# Designing an antibody Fv against an Ancylobacter DUF1488 domain-containing protein

The target is a DUF1488 domain-containing protein from Ancylobacter.

Target sequence: MVLHHSAMPADDLPDSREIRFRLRGDKDLITCLVGWDVLDRLGDSEAASRADRLARFEEHRTGIEAAAMRKIDTSGAPDGVLRLKAADILQQ

Starting Fv, with heavy (HC) and light (LC) chains each numbered sequentially: VH: EVQLQESGAELVRPGTSVKMSCKAAGYTFTAYGIGWVKQRPGHGLEWIGDILPSQGVTNYNEKFKGKATLTADTSSSTAYMQLSSLTSEDSALYYCARIDPELGYSFGYWGQGTLVTVSA VL: DIVMTQSPASLSASVGETVTITCRASENIVNKLTWYQQKQGKSPQLLVYNAKNLAEGVPSRFSGSGSGTQFSLKINSLQPEDFGSYYCQHYLLYPFTFGTGTKLEIK

Predicted complex (target, then binder):
């Protein structure tokens, strides 16, 4: 499956403490979720604001999207949703 | 060619509602989001909100929550905006625009605008 | 909300001059900044996205620069068709607010 950048910008979800972004396929969208804890580890500190957290996501976006695509390739995305854990992103 | 055709001008009374349309052509409607922008003379451009038609997901500027309602009909490739409880502050030109991820989520293509005039 | 402030609010310049318009974000928006041009009586048109990338068909006399909180749009060798209004917009965190606008008038 060839995946593209999401149709919509990423968004910070305070209620679940996640950032949501989407990957666009030929016919459908896959919703990807990455926890605030993962972004805090990527930056070695808690983000100071929602804007700082999204800025950190954007600075790491290429790596995060690559990890999402690999996980979709190996495990699929049941119900069109993929949850990323630290292990999916924080490897060399 | 990507085209967004907006509905015609509206002359309406205060306290009523208006629903305008944005018909898309030349691309896969469900693959892109649609944003809405208000323009009043002297006030520049204001972001109202957006919708992802494939999932019906909406995002609103808090300033327009309760004022604007965004919907879409994928079978007709048309996005809609309804404005409720109209006042003179709602007299404006309203644009729809396509959100282009490959252009940094900028509005790559714009409709021609729908002029709404609220007059007693 | 992230507030976008443009400077100057209005500007008069002659054909052939070089002008610079600035946009300041109240928070770090990385490079998530877009410039639009709006000619009188027309819809806005995309000029620059991601702070520095010219949209298709935009003349090379336009250039965008900046990152973080300070951004500029430069127009070299101003042409008569360049007059109108210019707006920046960010798209880092909802709501995606526009700048206050700059009206460019030809002397």
């Amino acid at each position: 499956m060839v995946l593209h950048h999401s149709a919509m910008p990423a968004d910070d979800l305070p209620d679940s403490r996640e950032i949501r972004f989407r990957l666009r396929g030929d016919k459908d969208l896959i919703t990807c979720l990455v926890g605030w804890d993962v972004l805090d580890r990527l930056g070695d500190s808690e983000a100071a604001s929602r804007a700082d957290r999204l800025a950190r996501f954007e600075e790491h976006r290429t790596g995060i999207e690559a990890a999402a695509m690999r996980k979709i390739d190996t495990s699929g995305a049941p119900d069109g949703v993929l949850r990323l854990k630290a292990a999916d992103i924080l490897q060399q | 060619e990507v085209q967004l055709q907006e509905s015609g001008a509206e002359l309406v009374r205060p306290g009523t509602s208006v629903k305008m349309s944005c018909k898309a052509a030349g691309y896969t409607f469900t693959a892109y989001g649609i944003g809405w922008v208000k323009q009043r003379p002297g006030h520049g451009l204001e972001w109202i909100g957006d919708i992802l038609p494939s999932q019906g997901v909406t995002n609103y500027n808090e300033k327009f929550k309760g004022k604007a309602t965004l919907t879409a009909d994928t079978s007709s490739s048309t996005a809609y905006m309804q404005l409720s409880s109209l006042t003179s502050e709602d007299s404006a030109l309203y644009y729809c625009a396509r959100i282009d991820p490959e252009l940094g989520y900028s509005f790559g293509y714009w409709g021609q605008g729908t002029l709404v005039t609220v007059s007693a | 909300d992230i507030v976008m402030t443009q400077s100057p609010a209005s500007l008069s310049a002659s054909v052939g001059e070089t002008v610079t318009i600035t946009c300041r974000a109240s928070e770090n928006i990385v490079n998530k900044l877009t410039w639009y041009q709006q000619k009188q009586g027309k819809s806005p048109q995309l000029l620059v996205y991601n702070a520095k990338n010219l949209a298709e068909g935009v003349p090379s006399r336009f250039s965008g620069s900046g990152s973080g909180t300070q951004f500029s749009l430069k127009i070299n060798s101003l042409q008569p068709e360049d007059f109108g209004s210019y707006y920046c917009q960010h798209y880092l965190l909802y709501p995606f607010t526009f700048g206050t606008g700059t009206k460019l008038e030809i002397k």

Every structure and outcome here is a computed prediction, and none is a laboratory measurement.

## HC CDR3 and the LC loops

What does HC Y105R + LC K32N do? HC Y105 lies along target S6 through P9 and hydrogen-bonds to S6 and R61, while LC K32 forms a salt bridge with target E58. The pair is predicted to be neutral, and the parent sequence stays. HC R105 keeps much of the packing, hydrogen-bonds to target H5 and takes over the E58 bridge, although it sits near positive R61. LC N32 still touches E58, so the gains may offset the losses.

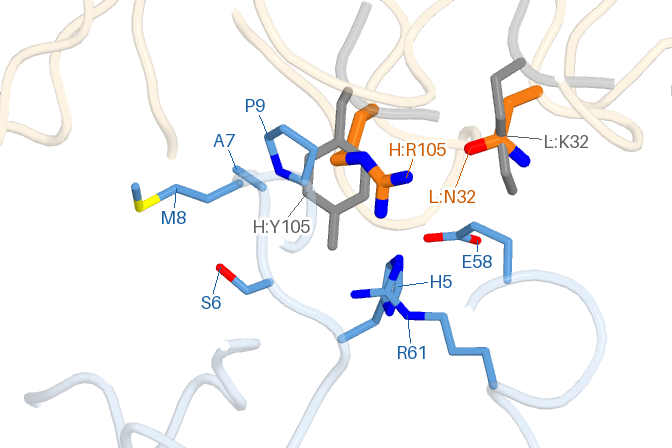
HC Y105R + LC K32N near target H5 through P9, E58 and R61, with old side chains gray, new ones orange and target residues blue. Throughout, dashed lines are the polar contacts of just the one model drawn; only those that persist from model to model count as bonds in the text.

How does LC V30R fare? This CDR1 valine rests against A55 in a target helix. The modelled interface deteriorates. Arginine still touches A55 but gains no salt bridge, and LC E27 loses target A51. A long, charged side chain may suit this small nonpolar contact poorly.

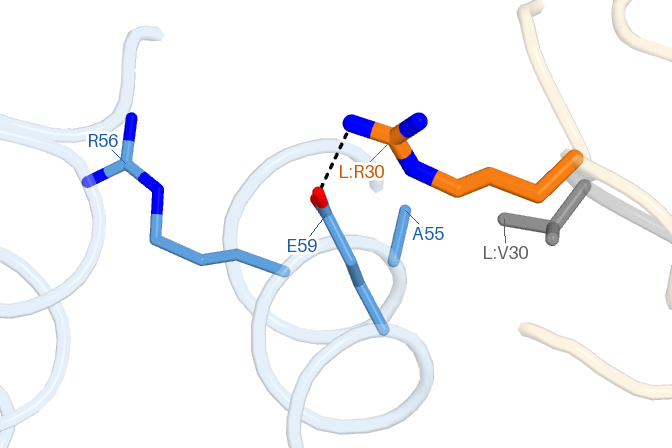
LC V30R beside target A55, R56 and E59.

What about HC Y105F + LC L92P? The tyrosine supplies both packing and hydrogen bonds, and the CDR3 leucine covers target A51, L54 and A55. This design is predicted to bind worse. Its pose is too uncertain to read. Proline could distort the loop and phenylalanine lacks the hydroxyl, but this pair cannot separate those effects.

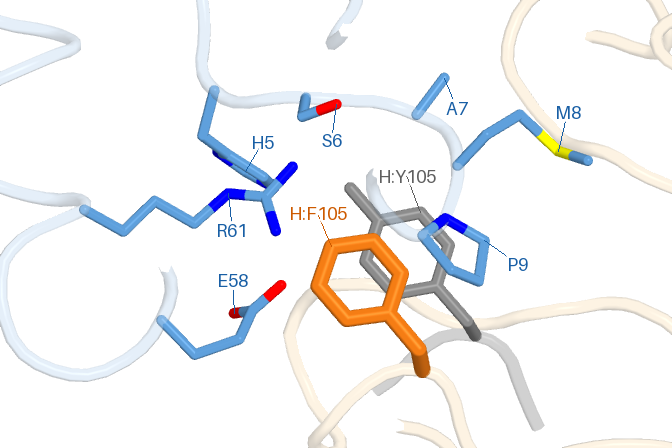
HC Y105F near target H5 through P9, E58 and R61.

What follows from HC P101R + LC V30W? The CDR3 proline contacts target S6 and A7, and the valine meets target A55. The combination is predicted to be severely damaging. No reliable pose emerges, though both mutations plausibly crowd sites that held compact residues.

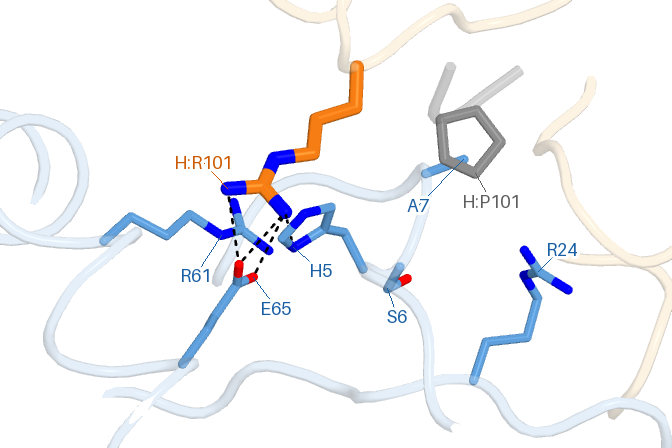
HC P101R with target H5, S6, A7, R24, R61 and E65.

How does the interface respond to LC L93W? This CDR3 leucine nestles against target R50, A51 and L54. The modelled interface deteriorates sharply. The Fv can no longer be placed with confidence, perhaps because the rigid indole is too large to fit against the helix.

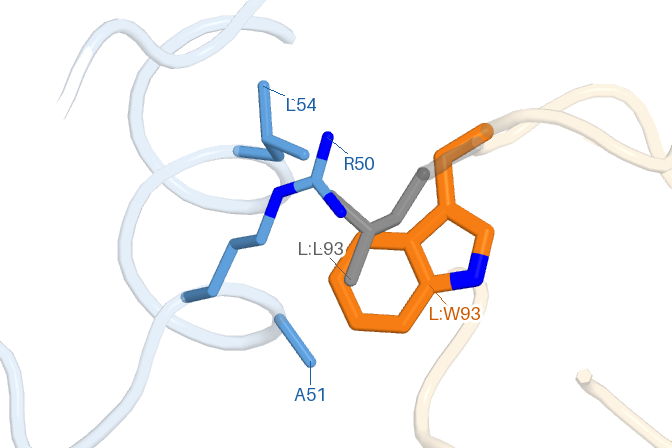
LC L93W beside target R50, A51 and L54.

What happens with LC K32E? The CDR1 lysine both touches target E58 and pairs with its charge. The reversal is predicted to be highly deleterious. There is no dependable pose, but replacing a salt bridge with two facing carboxylates is a likely cause.

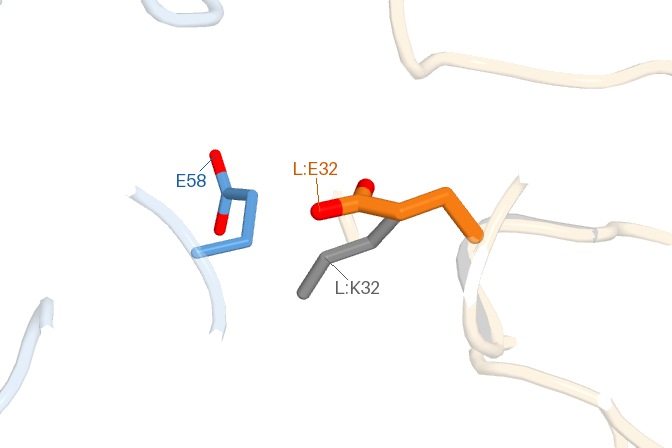
LC K32E, overlaid on the parent sequence's pose, with target E58.

## The HC loops and the target's arginines

What is the effect of HC A31D + HC Y105N? The backbone of A31, in CDR1, hydrogen-bonds to target R24, and Y105 spans the target's S6 to P9 loop. The design is predicted to bind far worse. Its contacts cannot be trusted. Asparagine may be too short to cover the loop, though the aspartate could also contribute.

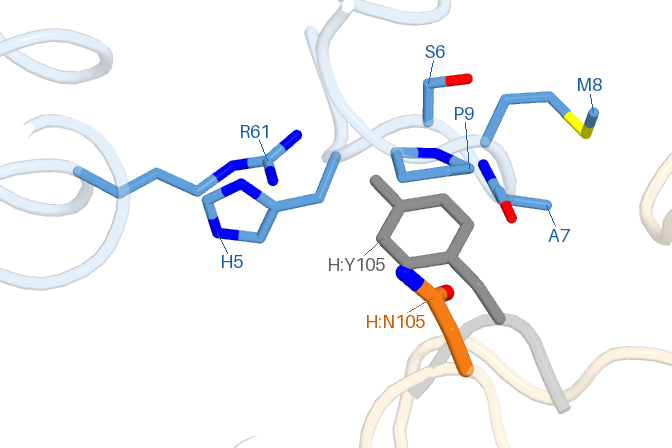
HC Y105N near target H5 through P9 and R61.

And HC Y32N + HC Y105K? Y32, in CDR1, only grazes target R24, whereas Y105 reaches both the target loop and R61. These mutations are predicted to be very damaging. With no convincing pose, the cause remains open. Two aromatic rings are lost, and since arginine at 105 was tolerated in another pairing, positive charge alone is an unlikely explanation.

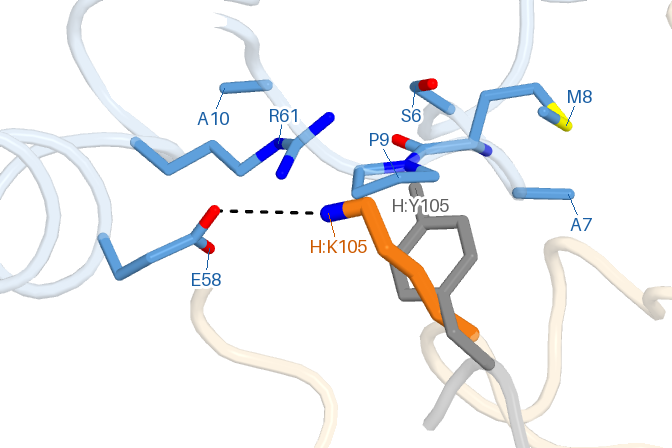
HC Y105K with target S6 through A10, E58 and R61.

Where does HC V57R + LC F96W lead? The CDR2 valine brushes target R22, and the CDR3 phenylalanine lies against target P9. The modelled interface deteriorates. LC W96 keeps the P9 contact, while HC R57 lands near R20 and R22 on a target strand. Repulsion is plausible, although the larger ring may share the blame.

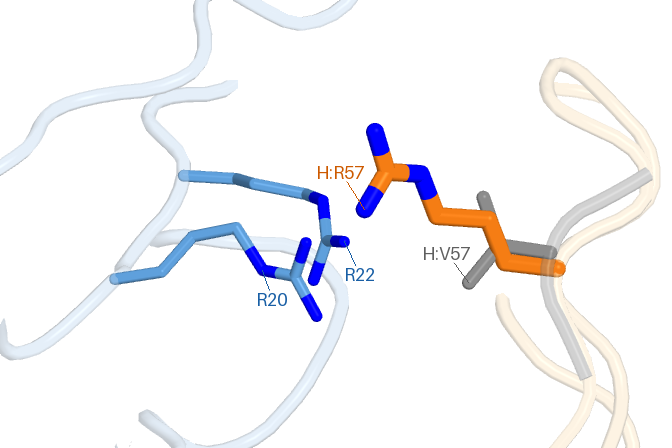
HC V57R near target R20 and R22.

What comes of HC A31Y + HC Q55D? A31 engages target R24 through its backbone, and Q55, in CDR2, only skims target R22, L29 and T31. The modelled interface improves greatly, and this design becomes the parent sequence. Y31 lies against R24 and hydrogen-bonds to the backbone of target D26, while D55 forms a salt bridge with R22. Both appear to suit this arginine-rich patch, but neither is tested alone.

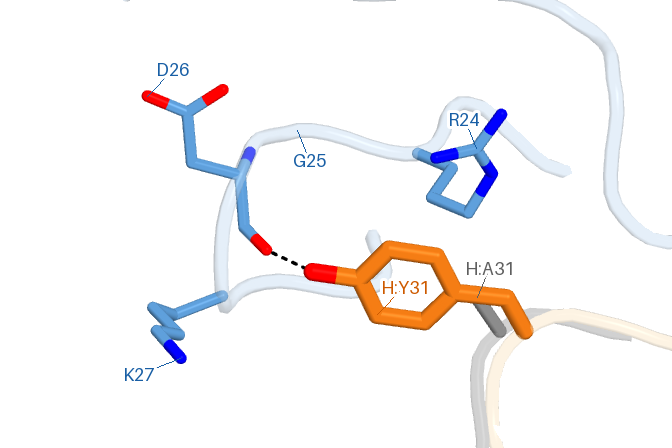
HC A31Y beside target R24, G25, D26 and K27.

## The LC loops and HC CDR2

What does LC K32S change? The lysine still holds its salt bridge with target E58. The mutation is predicted to be deleterious. Serine makes no lasting target contact and is probably too short. The earlier, neutral design with asparagine here kept a contact with E58 and had HC R105 to supply the charge.

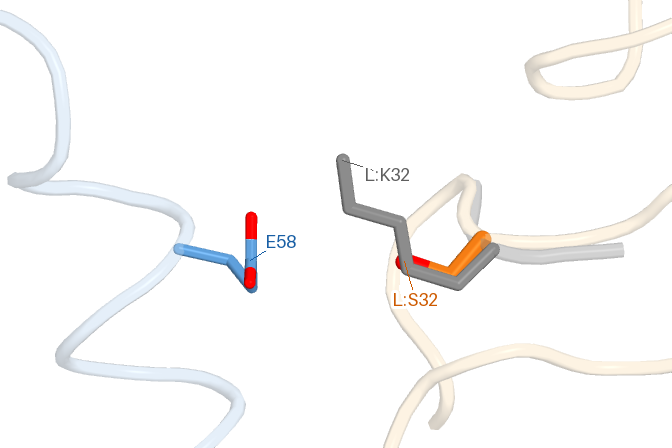
LC K32S with target E58.

How does HC S54A turn out? This CDR2 serine makes only glancing contact with target L29. The swap is predicted to be beneficial and joins the parent sequence. Alanine touches L29 just as lightly, so the contacts do not explain the gain. Removing a hydroxyl beside a leucine may help.

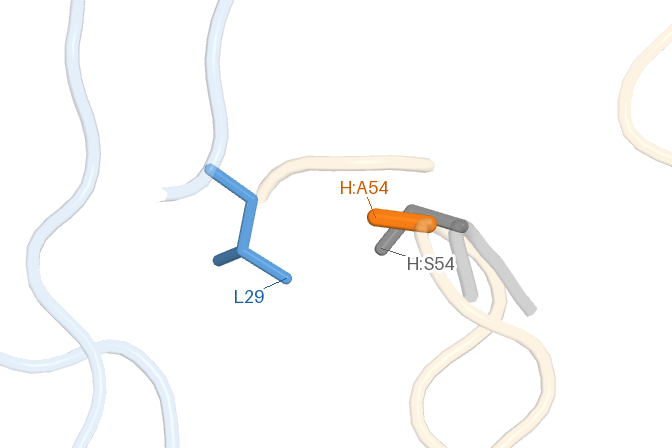
HC S54A beside target L29.

What is the result of LC Y91Q? This CDR3 tyrosine has no stable contact with the target. The mutation is predicted to be neutral and is not kept. Glutamine makes no steady contact either, which may explain the indifference.

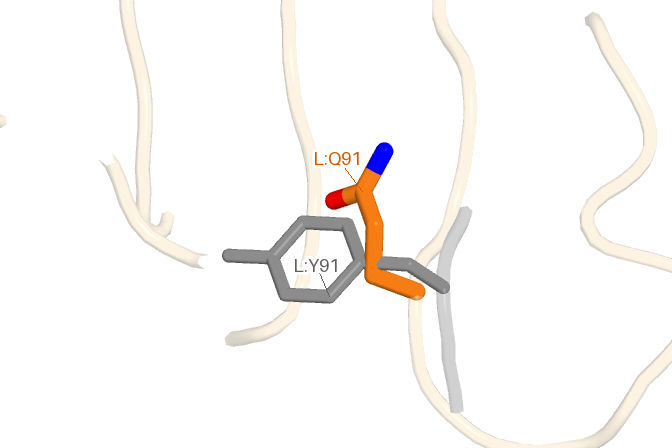
Close-up of LC Y91Q, with no target residue near enough to draw.

And what of LC A55G? This CDR2 alanine has no consistent target partner. The modelled interface is essentially unchanged, and the parent sequence stands. Glycine likewise stays off the target, so the methyl group seems dispensable.

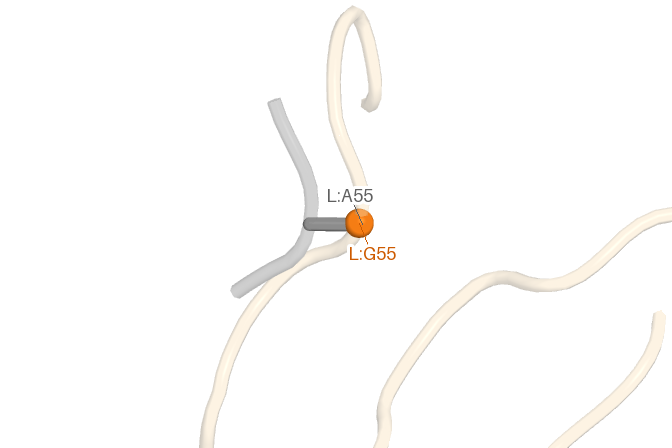
Close-up of LC A55G, with no target residue within drawing range.

## Around the target's N-terminal loop

What does HC Y105F + LC Y91Q bring? HC Y105 contacts target S6, M8, P9 and R61, with hydrogen bonds to S6 and R61, while LC Y91 has no regular partner. The design is predicted to bind better, and both mutations enter the parent sequence. HC F105 keeps the packing without the hydrogen bonds, though HC L52 loses target R22.

Because LC Y91Q alone was neutral, phenylalanine probably drives the gain, suggesting that the ring matters more than the hydroxyl. That also casts suspicion on LC L92P in the earlier pairing, although the background differed.

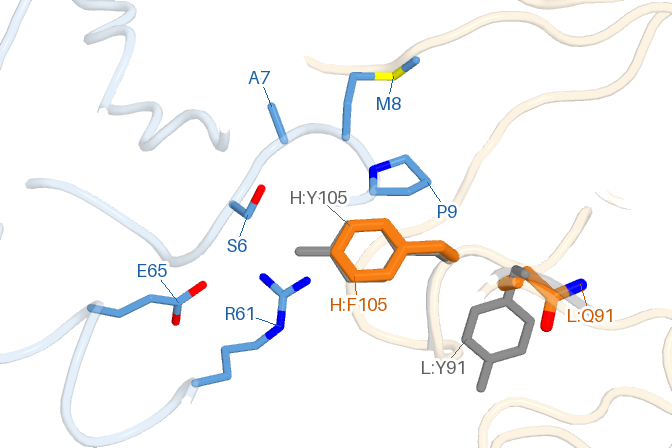
HC Y105F + LC Y91Q with target S6 through P9, R61 and E65.

How does HC Y31N + HC F105L compare? Y31 contacts and hydrogen-bonds to target R24 and D26, and F105 covers target S6, M8, P9 and R61. The modelled interface deteriorates markedly. N31 scarcely reaches R24, L105 touches only target A7 and P9, and neighbouring HC contacts with target M8 and L29 fall away. Losing either broad ring could account for this.

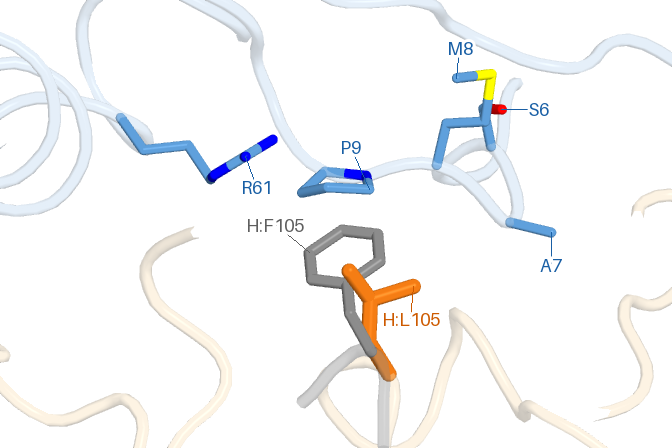
HC F105L near target S6 through P9 and R61.

What happens under HC E102N + LC L92F? The CDR3 glutamate, which initially paired with target R24, now just brushes target H5, and the leucine sits on target A51, L54 and A55. The pair is predicted to be damaging. HC N102 has no steady contact, LC F92 retains the leucine's partners, and HC F105 loses target R61. Either the lost charge or the added bulk may be responsible.

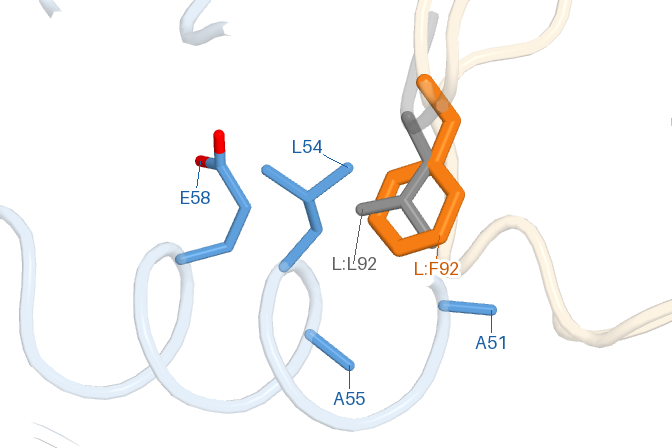
LC L92F beside target A51, L54, A55 and E58.

What about HC L52V + HC F105M? L52, in CDR2, spans target M8 and L29, while F105 links the target loop to R61. This design is predicted to bind much worse. V52 keeps only M8, and M105 holds the loop but misses R61. HC A54 gains L29 as HC D55 loses it, and HC P101 loses target H5. Reduced reach at either mutated site may loosen the fit.

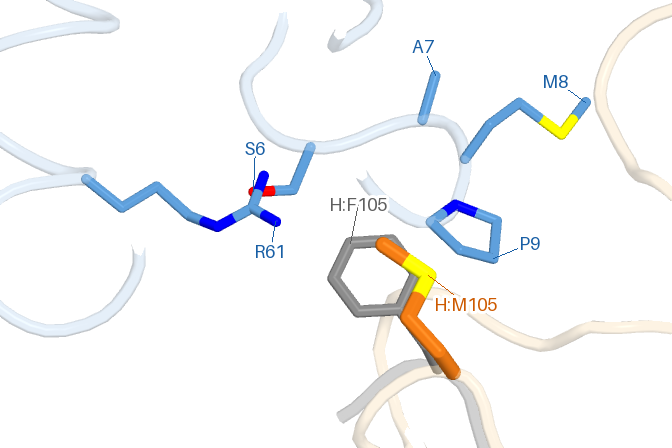
HC F105M with target S6 through P9 and R61.

## What the target wants from a binder

The best design carries HC A31Y + HC S54A + HC Q55D + HC Y105F + LC Y91Q. Its modelled interface is confident, and it is predicted to bind far better than the starting Fv.

Its sequence is: VH: EVQLQESGAELVRPGTSVKMSCKAAGYTFTYYGIGWVKQRPGHGLEWIGDILPADGVTNYNEKFKGKATLTADTSSSTAYMQLSSLTSEDSALYYCARIDPELGFSFGYWGQGTLVTVSA VL: DIVMTQSPASLSASVGETVTITCRASENIVNKLTWYQQKQGKSPQLLVYNAKNLAEGVPSRFSGSGSGTQFSLKINSLQPEDFGSYYCQHQLLYPFTFGTGTKLEIK

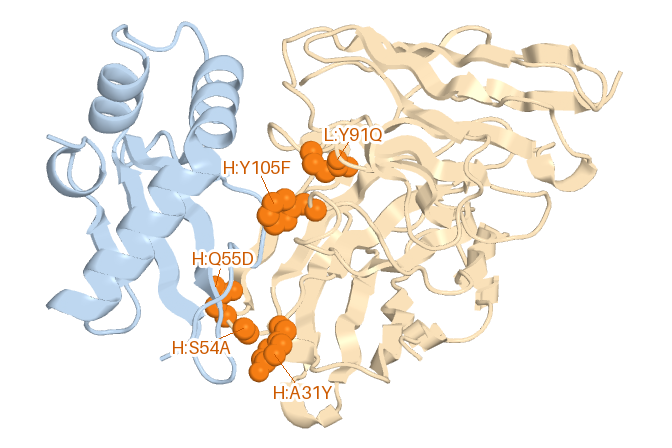
The whole final complex, with the target pale blue, the binder pale orange and side chains that differ from the start as orange spheres.

The predictions favor broad, mostly nonpolar coverage of the target's S6 to P9 loop. Phenylalanine at HC 105 serves best and also reaches target R61, supported by HC D50, L52, I99 and P101 and LC F96. Near target R22, R24 and D26, they favor HC Y31 together with acidic HC D55, and alanine at HC 54 beside target L29.

On the target helix, they favor keeping medium-sized aliphatic residues at LC V30, L92 and L93, with LC K32 opposite target E58. They argue against an acid or serine at LC 32, arginine at LC 30 and tryptophan at LC 93. On the weaker evidence of paired mutations, they also discourage positive charge near target R20 and R22, proline at LC 92, and smaller or more flexible replacements for the rings at HC 31 and 105.